The target is the thioredoxin-like fold domain-containing protein from Pristionchus entomophagus.

Target sequence: MSKFADMELVIADGRRVDAAAHLQGKIMALYLVDVDEEACSTLTRTLNDLEHKLEVAGKPFEVIVMSADREEKRLIESSFGMRQWSRFDGMTMIEPLRDEYNMFEAPALRIVNSDGTVVSDMAVEELQHFADGGTSATDLYEEWKSNELMDD

Starting binder, a 93-residue minibinder: SKLDEFFKEFGYTAKEQAESYNRMALFVINYFQGEDEDLKRLREIQEELEKLLEQDLPEDNPKYLEYIEQLKVVLKKIKKELGLELAIDYIPN

Predicted complex (target, then binder):
């Protein structure tokens, strides 16, 4: 059962899509962000780099942003200069997800598979390692993918 | 604008700049979805730019900058009408 059933995403080109269908087969990063927080600015840049590299490598991955800031339009506007991320539209969808994934203070980051299972809750540290050159984008993705399968 | 300063800092070609403005225009068109005349004008320019981007033109073709300026004019009107701040200073470094 998908955790994203009956949910709507606003994707990179501004269209509203069914979340479960759009996210099928993807690893995703759920990202609670505060645009005024300096730590979020650095993490956001690292996520953009990772997402771009995985796109080039053909790895199905998507960043989904949730704003800690109640003015979601500011978040959308502040991201126009880079890559526009998907986001859930409306607090009635966002609040249950924040509760379920224990995401209350920005920055918070969870790596999740298409059925909503967390495959990493150490993602901030993993992204810092990636940014430092300690792992490649593809190796990191494959590590997350192996956690999803959980078959030896 | 800070987006234009970003393009200069990172050496974006005119084509790459046009691709970024095309994505911004498309997002605004789809997100706000209305019968507003400025949104309709934005879509007209965006569709023409998309066709240009599909052509195999040099990265510095001057038509890219021409469409960018048209997009900027309409985007500024939409920002003013909707009372939104288009914060385009996203890459601080």
């Amino acid at each position: 059962m998908s955790k994203f059933a009956d949910m709507e995403l606003v994707i990179a080109d501004g269209r509203r899509v069914d979340a479960a269908a759009h996210l099928q087969g993807k690893i995703m990063a759920l990202y609670l962000v505060d645009v005024d927080e300096e730590a979020c600015s650095t993490l956001t840049r690292t996520l953009n780099d990772l997402e771009h590299k995985l796109e080039v490598a053909g790895k199905p991955f998507e960043v989904i942003v949730m704003s800690a800031d109640r003015e979601e339009k500011r978040l959308i506007e502040s991201s126009f200069g880079m890559r526009q991320w998907s986001r859930f539209d409306g607090m009635t969808m966002i609040e249950p997800l924040r509760d379920e994934y224990n995401m209350f203070e920005a920055p918070a980051l969870r790596i999740v598979n298409s059925d909503g299972t967390v495959v990493s809750d150490m993602a901030v540290e993993e992204l810092q390692h990636f940014a430092d050159g300690g792992t490649s984008a593809t190796d990191l993705y494959e590590e997350w993918k192996s956690n999803e399968l959980m078959d030896d | 604008s800070k987006l234009d300063e970003f393009f200069k800092e990172f050496g974006y070609t005119a084509k790459e700049q046009a691709e970024s403005y095309n994505r911004m225009a498309l997002f605004v068109i789809n997100y706000f979805q209305g019968e507003d005349e400025d949104l309709k004008r934005l879509r007209e320019i965006q569709e023409e730019l998309e066709k240009l981007l599909e052509q195999d033109l040099p990265e510095d073709n001057p038509k890219y900058l021409e469409y960018i300026e048209q997009l900027k004019v309409v985007l500024k009107k939409i920002k003013k009408e909707l009372g939104l701040e288009l914060a385009i200073d996203y890459i601080p470094n």

Every structure here is a computer model, and each verdict on binding is computed from such models, not measured in a laboratory.

## Trial 1: Phe27Tyr and Glu85Lys

What binding outcome is expected when the starting design, the first "best design so far", takes the swaps Phe27Tyr and Glu85Lys together? Probably weaker binding, by a plain margin, so the starting design stays the best. Phe27, on the binder's second helix, lies against the target's Val10, Asp13, Gly14 and Gln84. Glu85, at the start of the fifth helix, uses its backbone to hydrogen-bond the target's Glu77. The model doesn't place either new side chain reliably, so the contacts can't say which swap does the harm. One possible reason is that tyrosine's added hydroxyl sits poorly in a spot that a purely nonpolar ring fills.

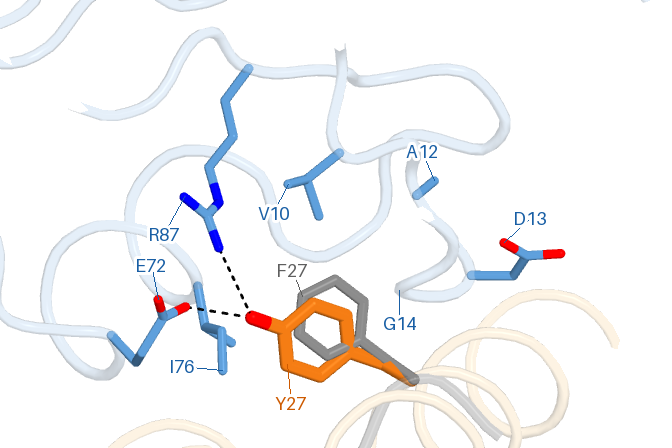
Phe27Tyr in close-up, with the old side chain gray, the new one orange, and target residues including Val10, Asp13, Gly14 and Arg87 blue. Each close-up shows one of several predicted models, with close polar atoms joined by dashes; some don't hold up in repeat predictions, and the text doesn't count them.

## Trial 2: Phe27Asn and Glu85Gln

The same two positions change again, this time to Phe27Asn and Glu85Gln. What does the pair do to affinity for the target? It is predicted to lower it, and by a lot; the starting design remains the best. Phe27 again gives up its place against Val10, Asp13, Gly14 and Gln84 of the target, and neither replacement settles into a trustworthy position. Asparagine is smaller than phenylalanine, polar, and has no ring, so it probably can't cover the same surface. Glu85Gln removes a negative charge near the target's Glu77, but its own share of the result can't be separated out.

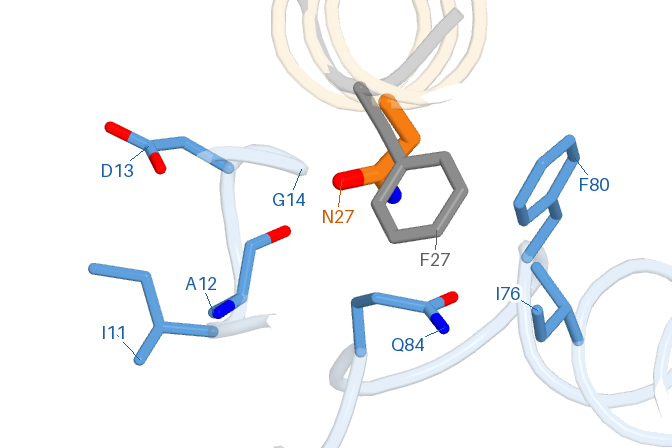
Phe27Asn laid onto the earlier design's pose, near the target's Asp13, Gly14, Ile76, Phe80 and Gln84.

## Trial 3: Asn30Asp and Tyr90Arg

Is it correct to say that a variant with Asn30Asp and Tyr90Arg outperforms the best design so far? Incorrect; it is predicted to bind far less well, and nothing is carried forward. Asn30, one helical turn after Phe27, uses its side chain to hydrogen-bond the backbone of the target's Asp13 and also touches Gly14 and Arg15. Tyr90, on the fifth helix, rests against the target's Ser78. The contacts of both replacements are uncertain in the model. Asn30Asp keeps nearly the same size but adds a negative charge close to the negative Asp13, which may be part of the trouble.

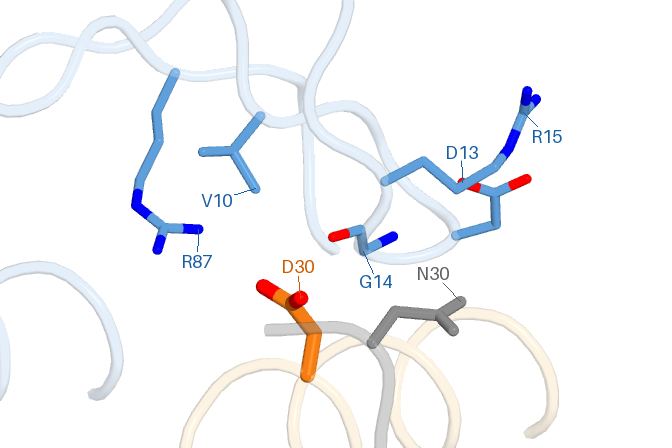
Asn30Asp in close-up, with the target's Asp13, Gly14, Arg15 and Arg87.

## Trial 4: Val28Ile and Lys79Phe

Could you be kind and say whether, after Val28Ile and Lys79Phe, the binder attaches to the target better than before? Yes, it is predicted to attach better, by a plain margin, and both swaps are carried forward. Val28, on the second helix, lies against the target's Phe80; Ile28 now only grazes it. Lys79, on the fourth helix, had no steady contact, while Phe79 lies against Phe80. Trading a charged chain for an aromatic one beside an aromatic residue is a likely benefit. The whole pose also shifts, however: Glu9 gains a salt bridge with the target's Arg45, and Tyr31 a hydrogen bond to Glu72. The credit therefore can't be assigned to one swap.

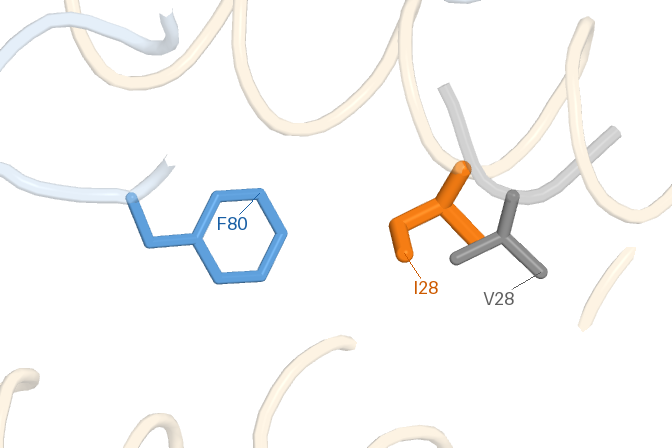
Val28Ile in close-up, beside the target's Phe80.

## Trial 5: Met24Thr and Phe79Trp

What is the expected binding outcome of Met24Thr with Phe79Trp, made on the improved design? Probably diminished binding, plainly so, and the best design so far keeps Met24 and Phe79. At first sight the local contacts look healthy. Met24 had touched the target's Gln84; Thr24 instead meets Phe80, and its side chain hydrogen-bonds the backbone of Gly81. Trp79 still covers Phe80 and adds Ile76. Elsewhere, though, Tyr12 and Glu16 of the binder both lose their contacts with the target's His52. That loss may outweigh the gains, but the contacts don't settle the matter.

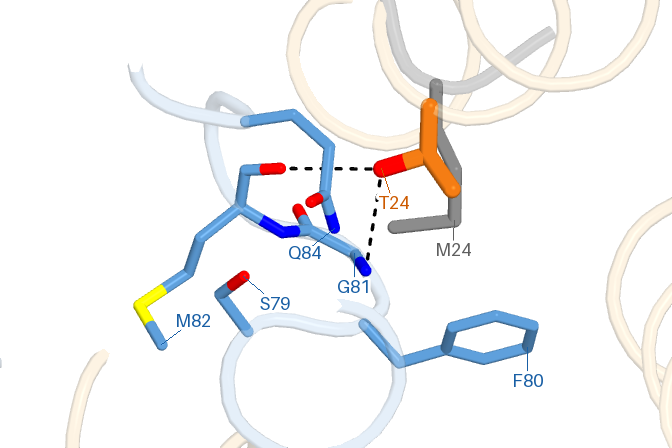
Met24Thr in close-up, with the target's Phe80, Gly81, Met82 and Gln84.

## Trial 6: Tyr31Trp and Phe79Ile

Tell me, what do Tyr31Trp and Phe79Ile do to affinity for the target? They are predicted to lower it severely, so neither is kept. Tyr31, on the second helix, touches the target's Val10 and Ile76 and hydrogen-bonds both Glu72 and Arg87. Trp31 covers more surface, adding Arg16 and Leu75, and keeps the bond to Glu72, but the one to Arg87 is gone. Ile79 still reaches Phe80, though without an aromatic ring. Losing tyrosine's hydroxyl, and with it a polar partner for Arg87, probably contributes; the extra surface evidently doesn't make up for it.

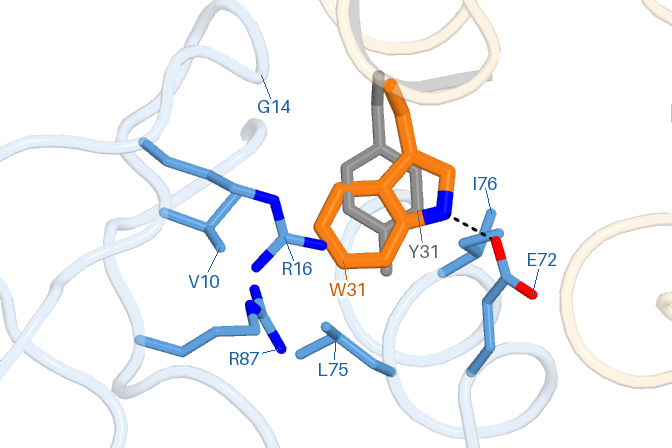
Tyr31Trp in close-up, with the target's Val10, Arg16, Glu72, Ile76 and Arg87.

## Trial 7: Glu16Ser and Leu86Met

Is it correct to say that the Glu16Ser and Leu86Met variant outperforms the best design so far? Incorrect; it is predicted to underperform plainly, and the best is unchanged. Glu16, on the second helix, hydrogen-bonds the target's His52 and lies against it. Ser16 makes no steady contact, most likely because its side chain is too short to reach. On the fifth helix, Met86 keeps the backbone hydrogen bond to the target's Glu77 that Leu86 made, but loses touch with Val35. Tyr31 also drops its bond to Arg87, so the decline has several possible sources.

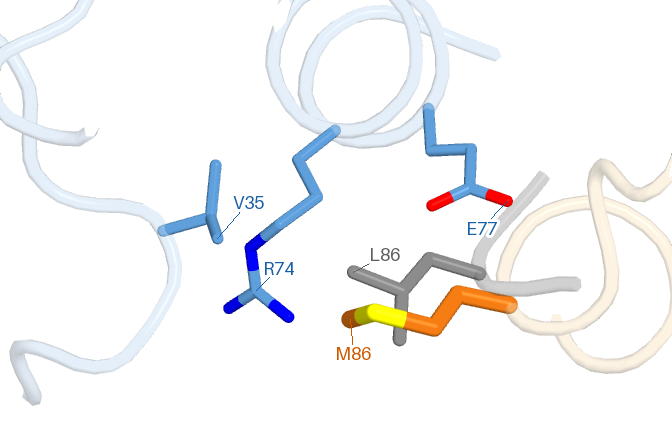
Leu86Met in close-up, with the target's Val35, Arg74 and Glu77.

## Trial 8: Leu26Tyr and Tyr31Met

Could you kindly say whether the binder holds the target better after Leu26Tyr and Tyr31Met? No, it is predicted to hold on far less well, and both swaps are dropped. Leu26, on the second helix, touches the target's Asp13, while Tyr31 makes its hydrogen bonds to Glu72 and Arg87. The model is unsure where either new side chain goes. Methionine has no hydroxyl with which to replace tyrosine's polar contacts, a plausible part of the loss, although Leu26Tyr may share the blame.

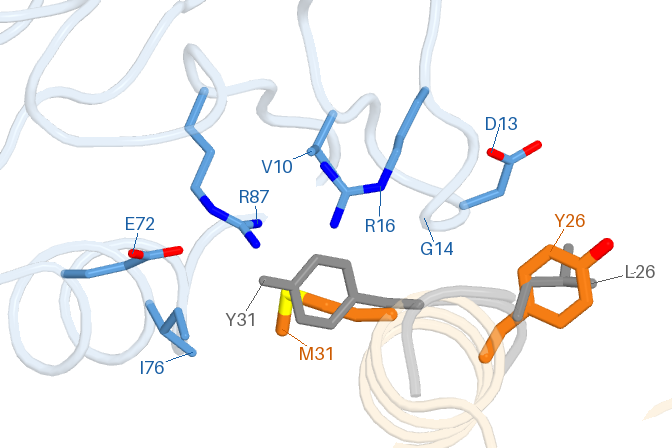
Tyr31Met and Leu26Tyr in close-up, with the target's Val10, Asp13, Glu72, Ile76 and Arg87.

## Trial 9: Tyr12Ser and Tyr31His

What is the expected outcome when Tyr12Ser and Tyr31His are made together? Probably much weaker binding; the best design so far stands. Tyr12, in the loop between the first two helices, lies against the target's His52, and serine offers far less surface for that. Histidine at 31 is still a polar ring, but a smaller one than tyrosine, and may not serve both Glu72 and Arg87 of the target. That remains a guess, since neither replacement has a contact pattern the model can vouch for.

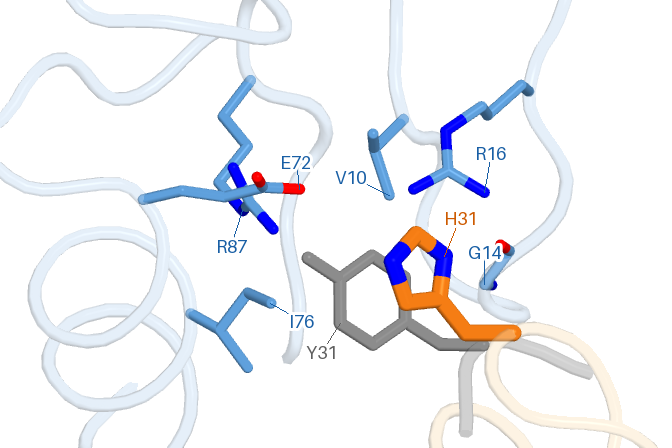
Tyr31His in close-up, with the target's Val10, Arg16, Glu72, Ile76 and Arg87.

## Trial 10: Leu26Trp and Tyr31Phe

Now the change at 31 is as small as it can be while keeping the ring: Tyr31Phe, paired with Leu26Trp. What does this do to affinity for the target? It is predicted to lower it by a large margin, and the earlier residues stay. Tyr31Phe removes only a hydroxyl, the group that lets the tyrosine side chain hydrogen-bond Glu72 and Arg87. That fits the idea that this group matters. Still, Leu26Trp puts a much bulkier side chain near the target's Asp13, and with both positions poorly resolved, the two effects can't be told apart.

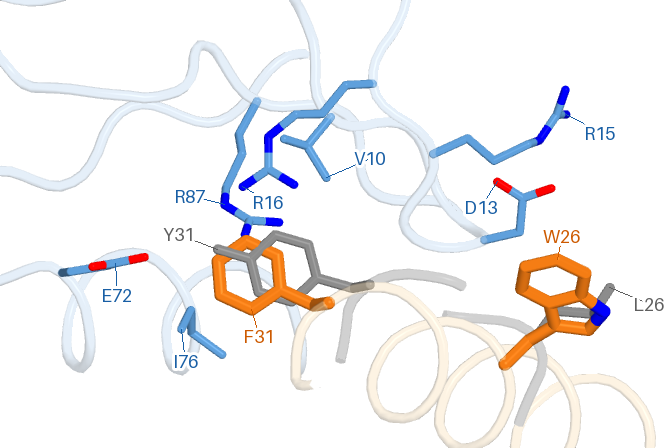
Tyr31Phe and Leu26Trp in close-up, with the target's Val10, Asp13, Glu72, Ile76 and Arg87.

## Trial 11: Glu9Tyr and Phe27Trp

Is it correct to say that Glu9Tyr and Phe27Trp give a variant that outperforms the best design so far? Incorrect; it is predicted to be plainly worse, and neither swap is kept. Trp27 actually touches more of the target than Phe27 did, adding Val10, Ala12 and Gln84 to Asp13, Gly14, Ile76 and Phe80. On the first helix, Glu9 had a salt bridge with the target's Arg45, and Tyr9 makes no steady contact at all. Losing that pairing of opposite charges is a likely cost. More contacts, it seems, need not mean stronger predicted binding.

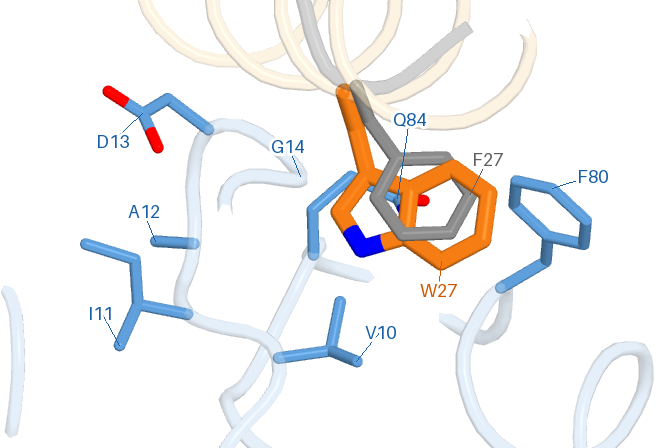
Phe27Trp in close-up, with the target's Val10, Ala12, Asp13, Gly14, Phe80 and Gln84.

## Trial 12: Phe6Tyr and Ser20Trp

Would you be so kind as to say whether Phe6Tyr and Ser20Trp help the binder attach to the target? Yes, it is predicted to attach far better, and both swaps are carried forward. Phe6, on the first helix, touches the target's Asn48 and Met82; Tyr6 touches Arg45 and Asn48. Ser20, on the second helix, makes one side-chain hydrogen bond to the backbone of Met82. Trp20 bonds the backbone of Phe80 instead and spreads over Gly81, Met82 and Arg83. Nearby, Arg23 gains a bond to the backbone of Arg83. The large aromatic surface of tryptophan is a probable source of the gain, though Phe6Tyr came with it.

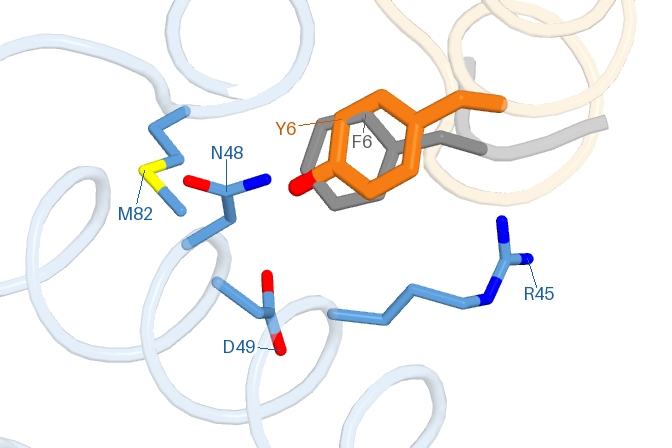
Phe6Tyr in close-up, with the target's Arg45, Asn48, Asp49 and Met82.

## Trial 13: Trp20Glu and Ile91Val

What binding outcome is expected if the new Trp20 becomes glutamate, alongside Ile91Val? Probably far weaker binding, so Trp20 and Ile91 stay. Glu20 does form a salt bridge with the target's Arg83, a sensible match of charges. But it gives up the hydrogen bond to the backbone of Phe80 and the contacts with Gly81 and Met82. The likely lesson is that one charge pair doesn't replace a broad aromatic surface here. Residue 91, near the binder's end, has no steady target contact before or after.

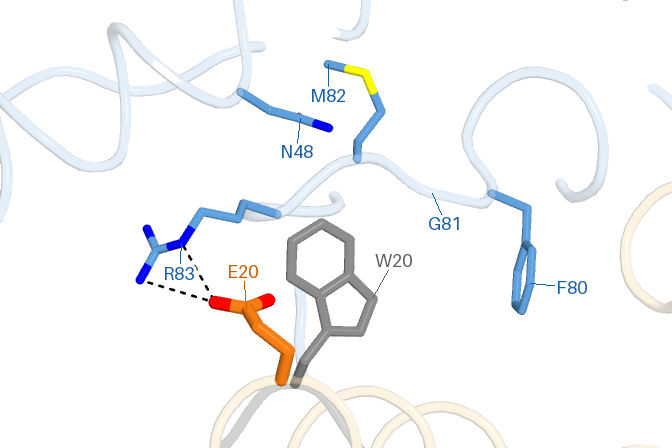
Trp20Glu in close-up, with the target's Phe80, Gly81, Met82 and Arg83.

## Trial 14: Phe10Tyr and Trp20Glu

Tell me what Trp20Glu does to affinity with a different partner, Phe10Tyr. The pair is predicted to lower it greatly, and the best design so far is unchanged. Tyr10, on the first helix, looks well placed: it keeps Phe10's contact with the target's Asp49, adds a hydrogen bond to it, and touches His52. Glu20 again pairs with Arg83 and again loses Phe80, Gly81 and Met82. Glu16 also lets go of His52, and Arg23 of the backbone of Arg83. The lost tryptophan surface is once more the likelier reason.

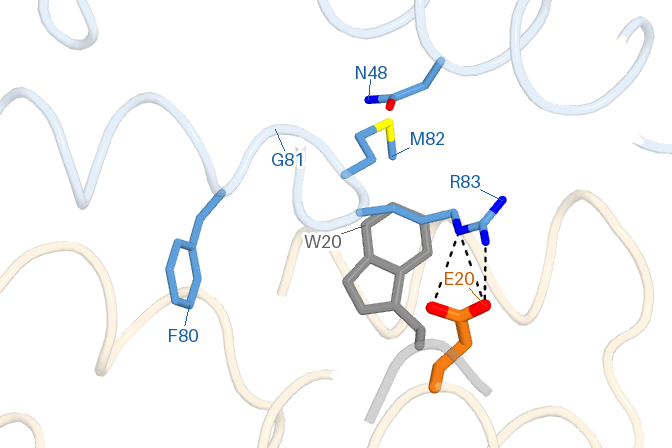
Trp20Glu, here made with Phe10Tyr, in close-up with the target's Asn48, Phe80, Met82 and Arg83.

## Trial 15: Phe10Tyr and Ile91Val

Is it correct to say that Phe10Tyr and Ile91Val, the partners from the last two trials, together outperform the best design so far? Incorrect; predicted performance is about on par, and the best design stays as it was. Tyr10 touches the target's Asp49 just as Phe10 did, this time without a hydrogen bond, and residue 91 still makes no steady contact. This sheds light on the previous two trials: since the partners together cost little, Trp20Glu probably accounts for most of both losses.

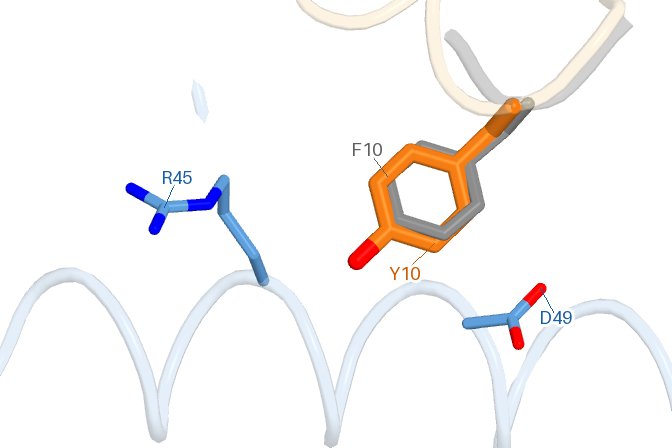
Phe10Tyr in close-up, with the target's Arg45 and Asp49.

## Trial 16: Trp20Ser and Phe27Tyr

Could you say, please, whether the binder attaches better after Trp20Ser, which restores the starting residue, and Phe27Tyr? No, it is predicted to attach far less well, and both swaps are rejected. Ser20 returns to its single side-chain bond with the backbone of the target's Met82 and loses the wide contact with Gly81, Met82 and Arg83. Tyr27 gains a hydrogen bond to Arg87 and touches Val10 and Gln84, but leaves Ile76. The small serine probably exposes what tryptophan covered, though Phe27Tyr may add to the loss.

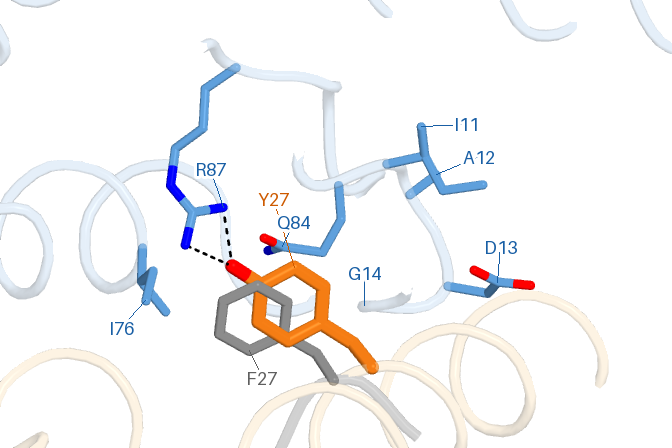
Phe27Tyr in close-up, with the target's Asp13, Gly14, Ile76, Gln84 and Arg87.

## Trial 17: Phe10Val and Leu84Met

What is the expected binding outcome of Phe10Val with Leu84Met? Probably diminished binding, by a plain margin, so both original residues remain. Val10 of the binder is smaller than Phe10 and no longer touches the target's Asp49, a likely cost. Met84, in the loop before the fifth helix, meets the same target residues as Leu84 did: Lys73, Ile76 and Glu77. Farther off, Glu16 loses its bond to His52 and Trp20 its bond to the backbone of Phe80, so the damage isn't purely local.

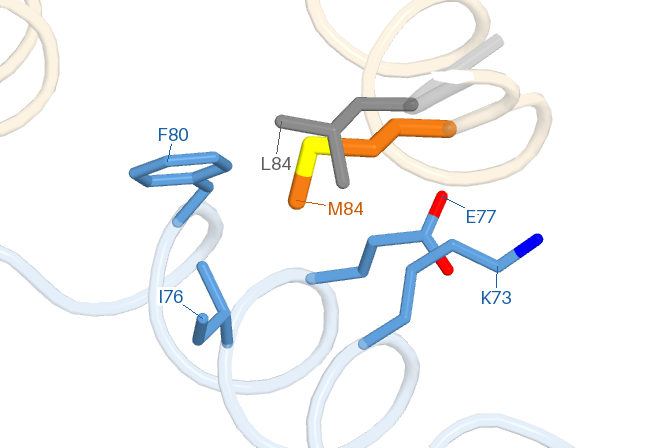
Leu84Met in close-up, with the target's Lys73, Ile76, Glu77 and Phe80.

## Trial 18: Trp20Tyr and Tyr90Phe

Tell me what happens to affinity when Trp20 gives way to another aromatic residue, in Trp20Tyr with Tyr90Phe. It is predicted to fall, plainly but not drastically, and the best design so far holds. Tyr20 hydrogen-bonds the backbone of the target's Met82 and Arg83, yet its packing shrinks to Arg83 alone. Phe90 keeps Phe80 and Gly81 but loses Ser78. Tyrosine's smaller ring system probably covers less than tryptophan's, though the change at 90 may also count.

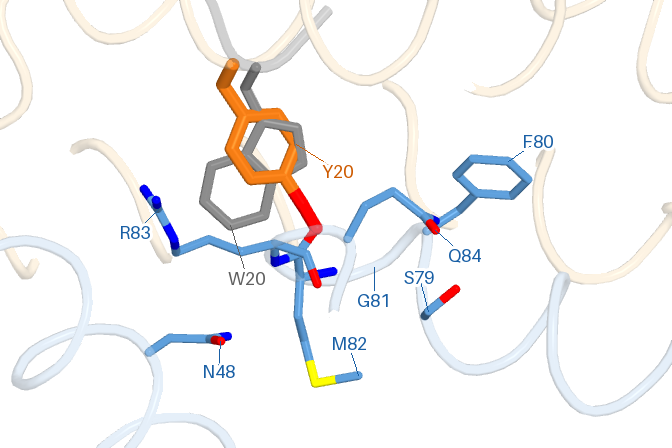
Trp20Tyr in close-up, with the target's Phe80, Gly81, Met82, Arg83 and Gln84.

## The design that remains

The overall best is the design from trial 12. It carries four swaps from the start, Phe6Tyr, Ser20Trp, Val28Ile and Lys79Phe, and is predicted to bind far better than the starting design.

Final binder sequence: SKLDEYFKEFGYTAKEQAEWYNRMALFIINYFQGEDEDLKRLREIQEELEKLLEQDLPEDNPKYLEYIEQLKVVLKKIFKELGLELAIDYIPN

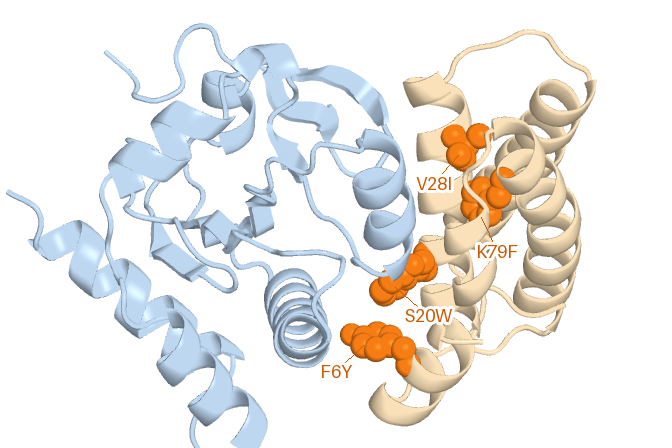
The whole final complex, with the target pale blue, the binder pale orange, and the side chains that differ from the start shown as orange spheres.

## What this target wants from a binder

The predictions favor a binder whose second helix carries most of the interface. At position 20 they favor tryptophan, lying over the target's Gly81, Met82 and Arg83. Glutamate, serine and tyrosine all fared worse there, and the case against glutamate is the clearest.

Position 31 favors tyrosine, which combines a ring against Val10 and Ile76 with hydrogen bonds to Glu72 and Arg87. Tryptophan, methionine, histidine and phenylalanine all came with large predicted losses, though always beside a second swap. Position 27 favors phenylalanine near Asp13, Gly14, Ile76 and Phe80; tyrosine, asparagine and tryptophan all did worse, again in company. At position 30, keep the neutral asparagine that bonds the backbone of Asp13, and be wary of a negative charge there.

The target's Phe80 welcomes nonpolar neighbors, and phenylalanine at 79 is part of a favored pair with isoleucine at 28. Around the target's His52, Tyr12 and Glu16 look worth keeping. At position 10 an aromatic ring seems to suffice, since tyrosine is tolerated, while valine appears too small. Along the fifth helix, the backbone bonds to Glu77 and the contacts of Tyr90 are best left alone, on thinner evidence.

What to avoid, then, is trading broad aromatic contact for a lone charge or a small polar group, and judging a swap by its number of contacts alone.